# Mutating a nanobody against a tail component

The target, a protein described as a tail component, offers a site where nonpolar side chains lie among charged ones. A binder must cover the former without stranding the latter, and any polar group it buries needs a hydrogen-bonding partner to replace water.

Target sequence: MDLVEQVYEALAKDTKLTELLADGKEGIRADLTSYSGRYPVLCYQVISDVPHLFGDDLELARRVTVQISVLTRNGSDAEIVVRVQKIMNSLGWTRESTNRIMDGKIRVTVIRFIVAEVEYE

Starting nanobody: QVQLQESGGGLVQAGGSLRLSCTYSGQGFRNYIMGWFRQAPGKERETVATIFGNPSSTQYADAVKGRFTISRDNAKDTVYLEMNSLKPEDTAVYYCASYSVLSRSPTPDNWGQGTQVTVSS

This is the structural model for those sequences.
């Protein structure tokens, strides 16, 4: 029931997405510290996981923000970005923001998604 | 603009069952957290049940656990409350409400006008 594992599995199993990545499924990474530099590549990170909803009889929920970074060197990232958004929406995540950064010749499209879920122990 | 409309309230004998419906009009129903609330005469409004973007992710007030079931139909933009084993203390106006996961407020963003449920002994 790990939300991050569900995100990874959904991205990795989508063949239309993985066919757009230079290393296919292996291009969906939790970090880039040992990455070889082949593009396109995705990085996913939990950037916020906080309690939400209280003051009632209900149990606390958690509000989780996942950031997905799409890194491309040449050509457009548009098809990858659209596919990521489609996959995440089908999992029930809401897009919070999209920002684009250039790091030298690397285009980085940073997309943030939010979900709220029941917190079970 | 989000609008919520409840239906299905009425008079029912103790031990009976009733199903409330709430139609959502607006964009993005699938990504909204939906809830049912109730207010008995002379009491504060209280949360009854909440359903998240993932329909399996639900919360219930202790007083209704095992008797009430919240569900949603994303194709019809509708949320339901199936109430079984009704008791006189369940008598209240029942409200449908929605939360945006983007809001940091602990209270719903939108409310319906309510539907009366009366449980006779």
């Amino acid at each position: 029931m790990d939300l991050v594992e569900q995100v990874y599995e959904a991205l990795a199993k989508d063949t239309k997405l993985t066919e757009l990545l230079a290393d296919g499924k292996e291009g969906i990474r939790a970090d880039l510290t040992s990455y070889s530099g082949r593009y396109p590549v995705l990085c996913y990170q939990v950037i916020s996981d906080v309690p939400h909803l209280f003051g009632d009889d209900l149990e606390l929920a958690r509000r989780v923000t996942v950031q997905i970074s799409v890194l491309t060197r040449n050509g457009s990232d548009a098809e990858i970005v659209v596919r990521v958004q489609k996959i995440m929406n089908s999992l029930g995540w809401t897009r919070e923001s999209t920002n684009r950064i250039m790091d030298g010749k690397i285009r980085v499209t940073v997309i943030r998604f939010i979900v709220a879920e029941v917190e079970y122990e | 603009q989000v609008q919520l409309q409840e239906s299905g309230g009425g008079l029912v004998q103790a031990g009976g069952s009733l199903r409330l419906s709430c139609t959502y009009s607006g964009q993005g129903f699938r990504n909204y957290i939906m809830g049912w609330f109730r207010q008995a005469p002379g009491k504060e409004r209280e949360t009854v049940a909440t359903i998240f973007g993932n329909p399996s992710s639900t919360q219930y007030a202790d007083a209704v656990k095992g008797r009430f079931t919240i569900s949603r139909d994303n194709a019809k933009d509708t949320v339901y409350l199936e109430m079984n084993s009704l008791k006189p203390e369940d008598t209240a106006v029942y409200y449908c409400a929605s939360y945006s996961v983007l809001s940091r407020s602990p209270t719903p963003d939108n409310w319906g006008q309510g539907t009366q449920v009366t449980v006779s002994s």

Structures and binding outcomes here are all model predictions, and experiments might disagree. The nanobody is numbered sequentially along its chain, and its binding loops are CDR1, CDR2 and CDR3. The starting design, which has no reliable modelled position on the target, is the best design so far until a mutation improves on it.

## Step 1: Pro106Ser

The Pro106Ser variant's predicted binding is on par with that of the starting design. Removing the proline ring frees the CDR3 backbone, and Ser106 forms a backbone-to-backbone hydrogen bond with target Gly55. That contact brings no clear advantage, and the mutation is not kept.

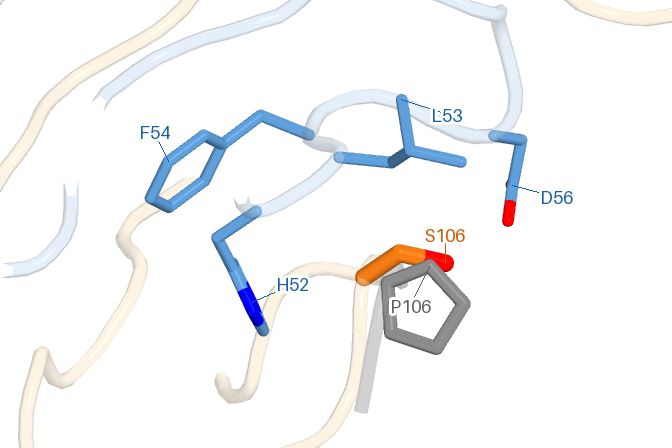
Pro106Ser with target His52, Leu53, Phe54 and Asp56; close-ups show the old side chain in gray, the new in orange and target residues in blue. Each close-up shows one of several predicted models, with close polar atoms joined by dashes; the text goes by what most predictions agree on, which may be fewer bonds.

## Step 2: Thr58Val

Thr58Val is predicted to be binding-neutral. It exchanges a hydroxyl in CDR2 for a methyl while preserving shape. Neither version docks convincingly, and Thr58 stays.

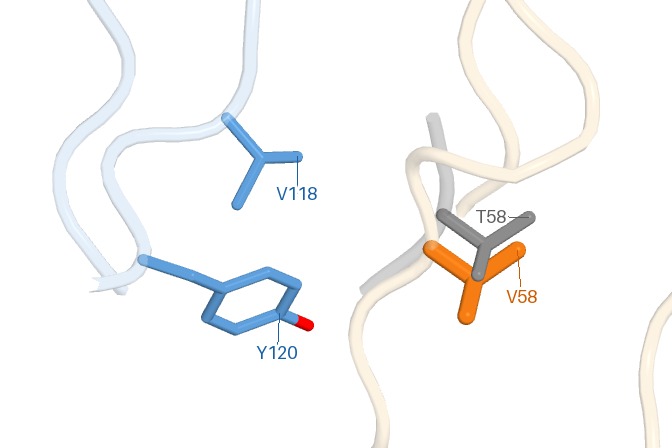
Thr58Val with target Val118 and Tyr120.

## Step 3: Val101Thr

In the model, Val101Thr looks like a worse binder than the best design so far. This CDR3 mutation puts a hydroxyl in place of a methyl. Lost nonpolar surface may be the cost, although no dependable contacts show it.

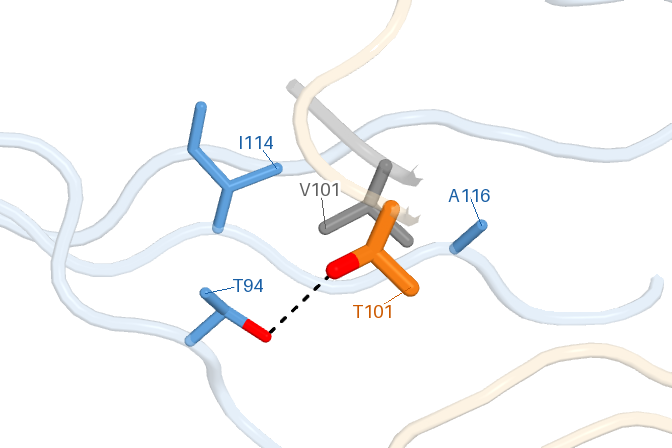
Val101Thr with target Thr94, Ile114 and Ala116.

## Step 4: Arg30Tyr

Arg30Tyr is expected to make the binder inferior. A flexible, positive CDR1 side chain becomes a neutral aromatic one. With docking uncertain, the effects of charge and shape cannot be separated.

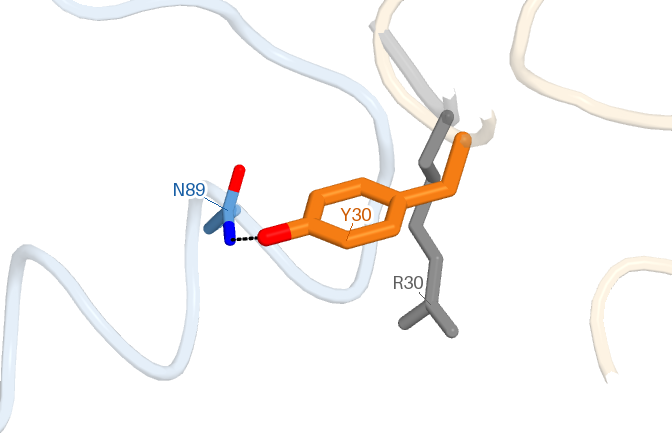
Arg30Tyr with target Asn89.

## Step 5: Val101Pro

With Val101Pro, computed binding matches that of the best design so far. The placement remains unsettled, and Val101 stays. Proline, unlike threonine, keeps this CDR3 side chain nonpolar, which may be why it is tolerated.

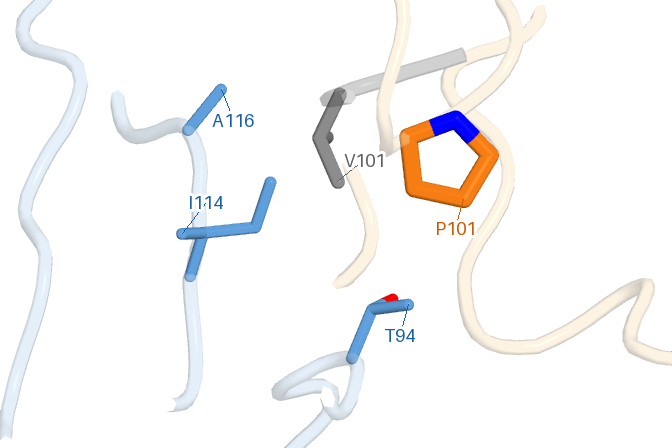
Val101Pro with target Thr94, Ile114 and Ala116.

## Step 6: Leu102Pro

Leu102Pro hinders predicted binding. At this next CDR3 position, proline shortens the side chain and removes the backbone NH. Either could matter, but there is no trustworthy complex in which to check.

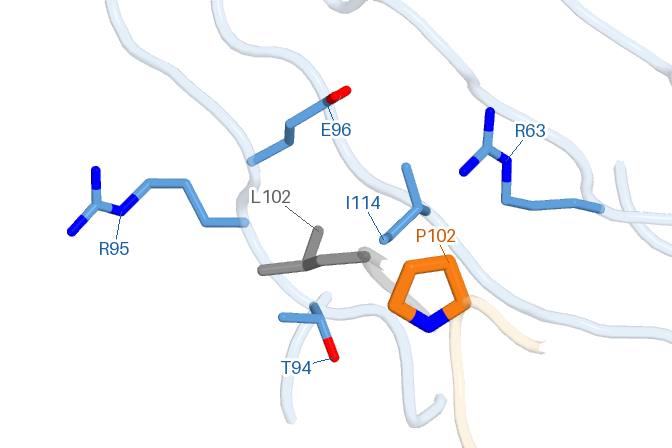
Leu102Pro with target Arg63, Thr94, Glu96 and Ile114.

## Step 7: Leu102His

The Leu102His variant is modelled as a poorer binder than the best design so far, again without a definite placement. Histidine retains the backbone NH, so losing that donor cannot explain both results at this position.

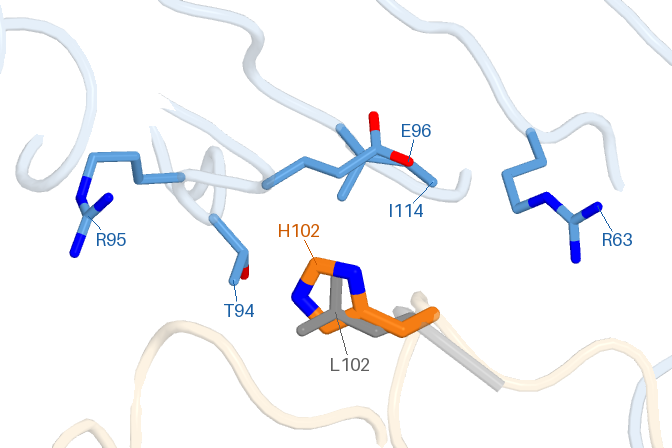
Leu102His with target Arg63, Thr94, Glu96 and Ile114.

## Step 8: Asn31Ala

Asn31Ala leaves the binder inferior in predicted binding. It removes a CDR1 amide that can both donate and accept hydrogen bonds, though no partner can be assigned in either version.

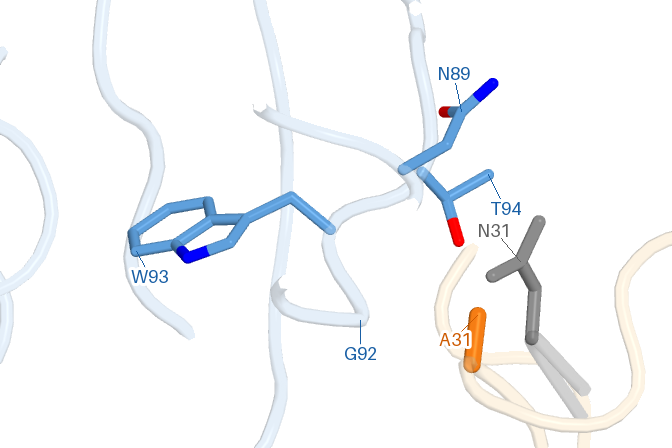
Asn31Ala with target Asn89, Gly92, Trp93 and Thr94.

## Step 9: Phe52Lys

Predicted binding of the Phe52Lys variant is weaker than that of the best design so far. Docking stays uncertain, but replacing a broad nonpolar ring in CDR2 with a charged chain plausibly sacrifices packing surface.

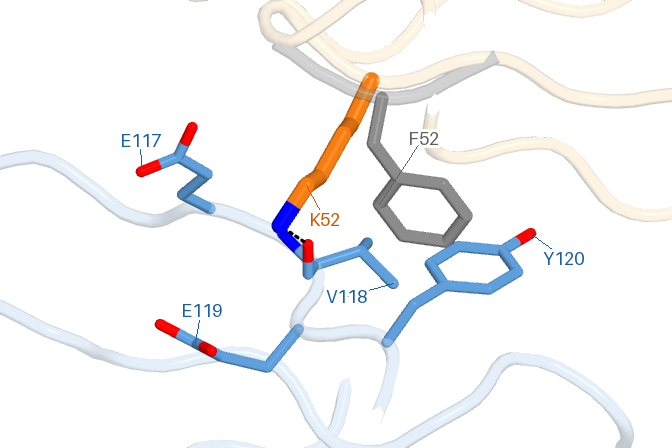
Phe52Lys with target Glu117, Val118, Glu119 and Tyr120, the old binder laid onto the new pose.

## Step 10: Thr58Ile

Thr58Ile is computed to hinder binding. Since valine was tolerated at this CDR2 position, extra bulk is a likelier cause than the missing hydroxyl, although no clash is established.

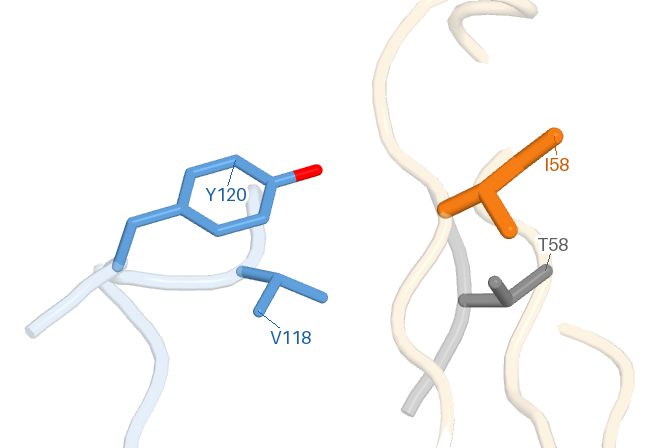
Thr58Ile with target Val118 and Tyr120.

## Step 11: Ile33Asn

Ile33Asn looks like a worse binder in the prediction. It turns a hydrocarbon side chain in CDR1 into a polar amide. Neither version settles on the target, so contacts offer no explanation.

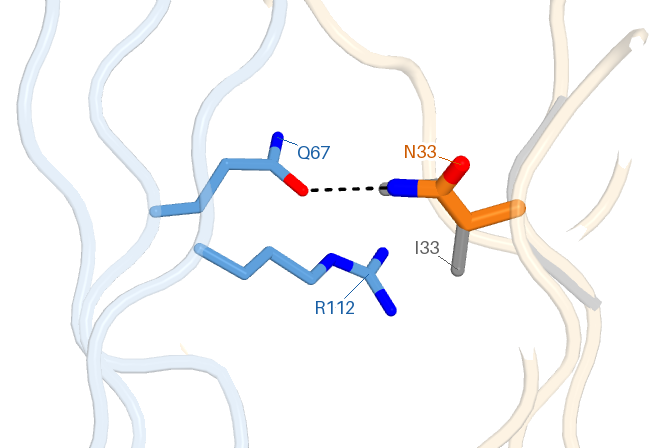
Ile33Asn with target Gln67 and Arg112, the old binder laid onto the new pose.

## Step 12: Ser57Lys

Ser57Lys is expected to bind less well than the best design so far. A small CDR2 hydroxyl gives way to a long, positive side chain. The target is acidic overall, yet no secure pairing emerges.

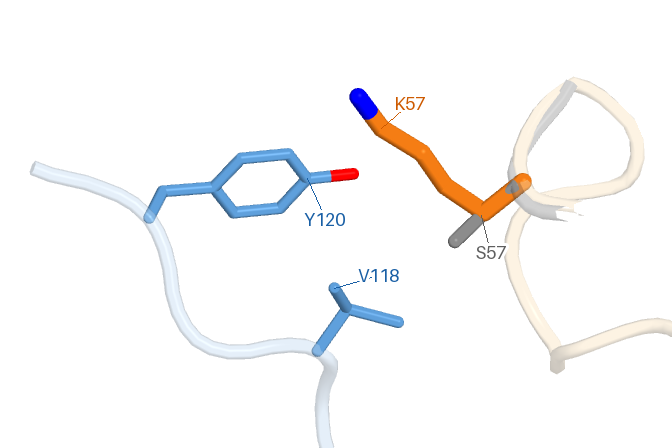
Ser57Lys with target Val118 and Tyr120, the old binder laid onto the new pose.

## Step 13: Leu102Tyr

With Leu102Tyr, modelled binding weakens and the placement stays unresolved. Proline, histidine and tyrosine all fare worse here, suggesting that leucine's flexible, branched hydrocarbon suits this CDR3 position better than a ring does.

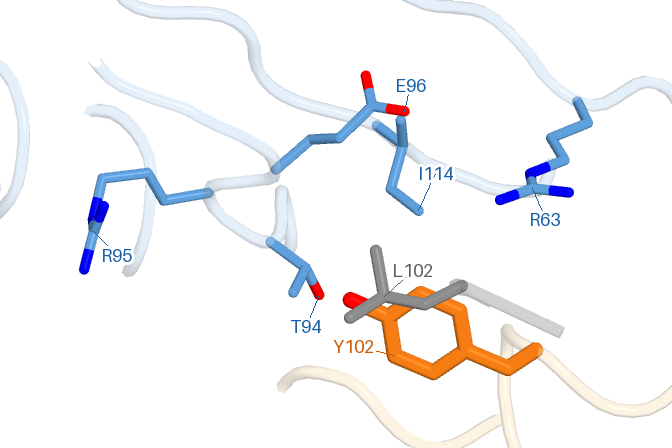
Leu102Tyr with target Arg63, Thr94, Glu96 and Ile114.

## Step 14: Ser57Arg

Ser57Arg hinders predicted binding, as lysine did. Length or positive charge may be unwelcome at this CDR2 position, but without reliable contacts the two cannot be told apart. The starting design remains the best design so far.

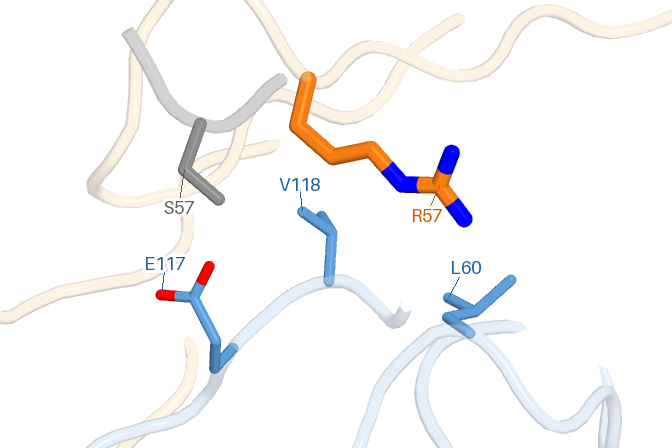
Ser57Arg with target Leu60, Glu117 and Val118.

## Step 15: Ile33Val

The Ile33Val variant is predicted to be a better binder than the best design so far. The nanobody now takes a credible position, with Val33 of CDR1 resting against target Phe54. Valine is one carbon smaller than isoleucine and lacks asparagine's polarity, so a compact nonpolar group seems to suit this aromatic neighbour. The mutation is carried forward.

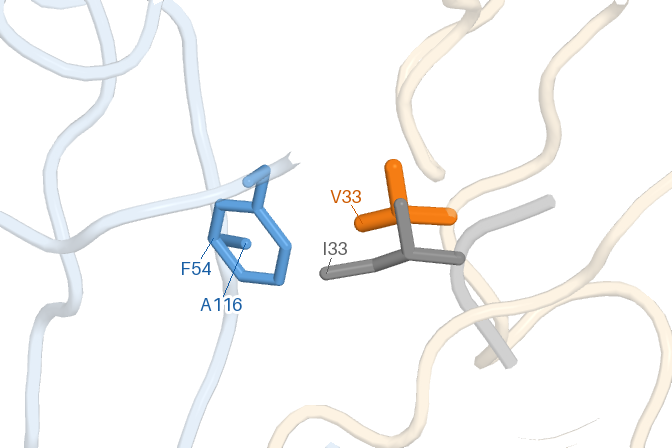
Ile33Val with target Phe54 and Ala116.

## Step 16: Pro106Ser

Added to the Val33 design, Pro106Ser makes the binder far superior in predicted binding. The contacts of this CDR3 position do not change: proline and serine both lie against target Leu53 and share a backbone-to-backbone hydrogen bond with target Gly55. The gain is next door, where the backbone of binder Ser105 now hydrogen-bonds to target His52.

Releasing the proline's constraint may let the loop fit more closely. The same mutation was neutral in step 1, so its benefit apparently depends on Val33, perhaps because the nanobody must first be well seated. Ile33Val + Pro106Ser becomes the best design so far.

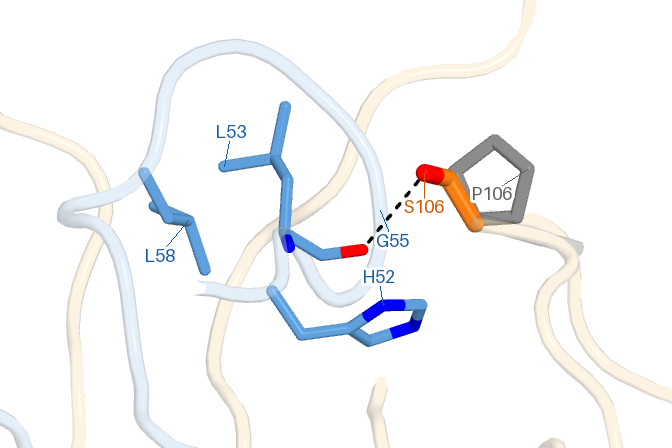
Pro106Ser with target His52, Leu53, Gly55 and Leu58.

## Step 17: Phe52Ala

Predicted binding with Phe52Ala is far weaker than that of the best design so far. Phe52 of CDR2 nestles against target Phe54, Ala61, Ala116, Glu117 and Val118, whereas the alanine variant loses any dependable placement. A methyl cannot cover this largely nonpolar patch. Together with the lysine result, this suggests that the ring anchors the interface, and Phe52 stays.

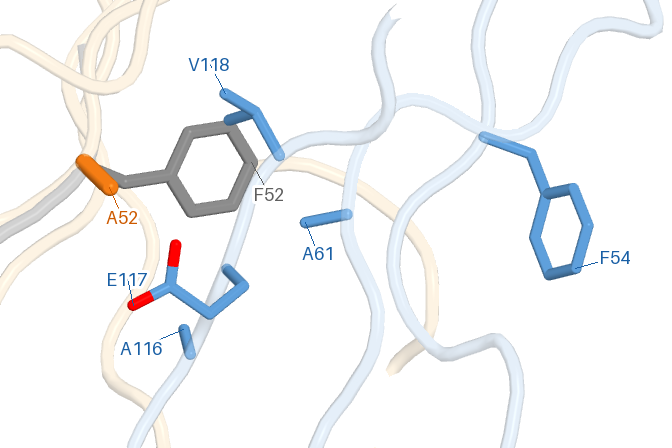
Phe52Ala with target Phe54, Ala61, Ala116, Glu117 and Val118.

## Step 18: Gly53Ser

Gly53Ser helps predicted binding. Gly53 in CDR2 has no persistent target contact, while serine lies against target Gly92 and hydrogen-bonds to its backbone. A short hydroxyl side chain suits such a partner, since glycine leaves its main chain accessible.

Elsewhere, binder framework residue Thr47 gains hydrogen bonds to target Asp57 through its backbone and side chain, and binder Asn54 loses its bond to target Glu117. The improvement may therefore reflect a wider adjustment as well as the local bond. The mutation is kept.

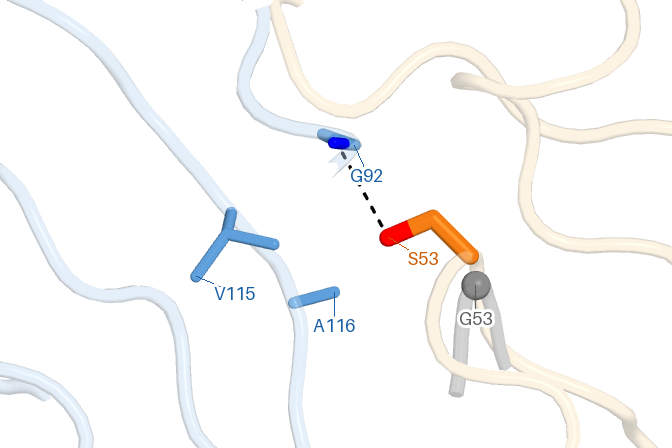
Gly53Ser with target Gly92, Val115 and Ala116.

## Ile33Val + Gly53Ser + Pro106Ser

This combination is the best design overall. Its predicted binding is far better than the starting design's, although the modelled interface is only moderately certain.

Final sequence: QVQLQESGGGLVQAGGSLRLSCTYSGQGFRNYVMGWFRQAPGKERETVATIFSNPSSTQYADAVKGRFTISRDNAKDTVYLEMNSLKPEDTAVYYCASYSVLSRSSTPDNWGQGTQVTVSS

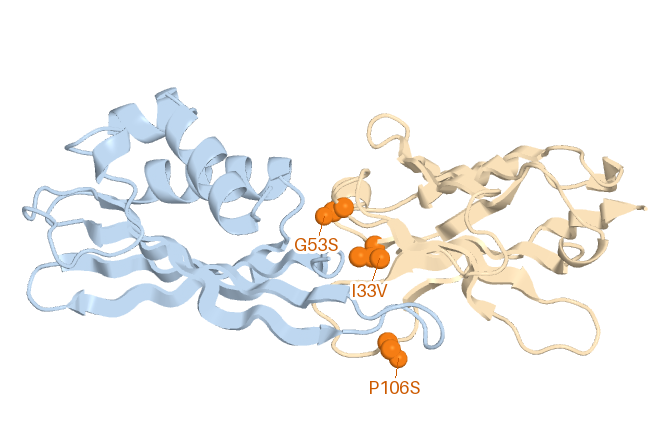
The whole final complex, with the target in pale blue, the binder in pale orange and side chains that differ from the start as orange spheres.

## What this target wants from a binder

The predictions favor a nonpolar centre around target Phe54, covered by a large aromatic at binder position 52, a compact valine at 33 and the ring of Tyr99. Beside it, binder Val101 meets target Thr94, Ile114 and Ala116, and binder Leu102 meets target Thr94 and Glu96. Both appear to need nonpolar side chains, and both hydrogen-bond through their backbones to target Arg63.

Around this centre, the models favor modestly sized polar residues. Binder Ser53 bonds to target Gly92, Asn31 to target Asn89 and the Trp93 backbone, and Ser57 to target Glu117. The longer Arg30 reaches the backbone of target Ser90. With Val33 present, serine is preferred to proline at 106, where CDR3 runs along target His52 to Gly55.

The predictions disfavor alanine or lysine at 52, polar replacements at 33 or 101, rings at 102, long positive side chains at 57, isoleucine at 58, tyrosine at 30 and alanine at 31. Apart from Phe52Ala, these were tested only on the uncertainly docked starting design, so their structural explanations are tentative. Like charges also remain close, binder Glu46 to target Asp57 and binder Arg104 to target Arg63, and whether relieving them would help is untested.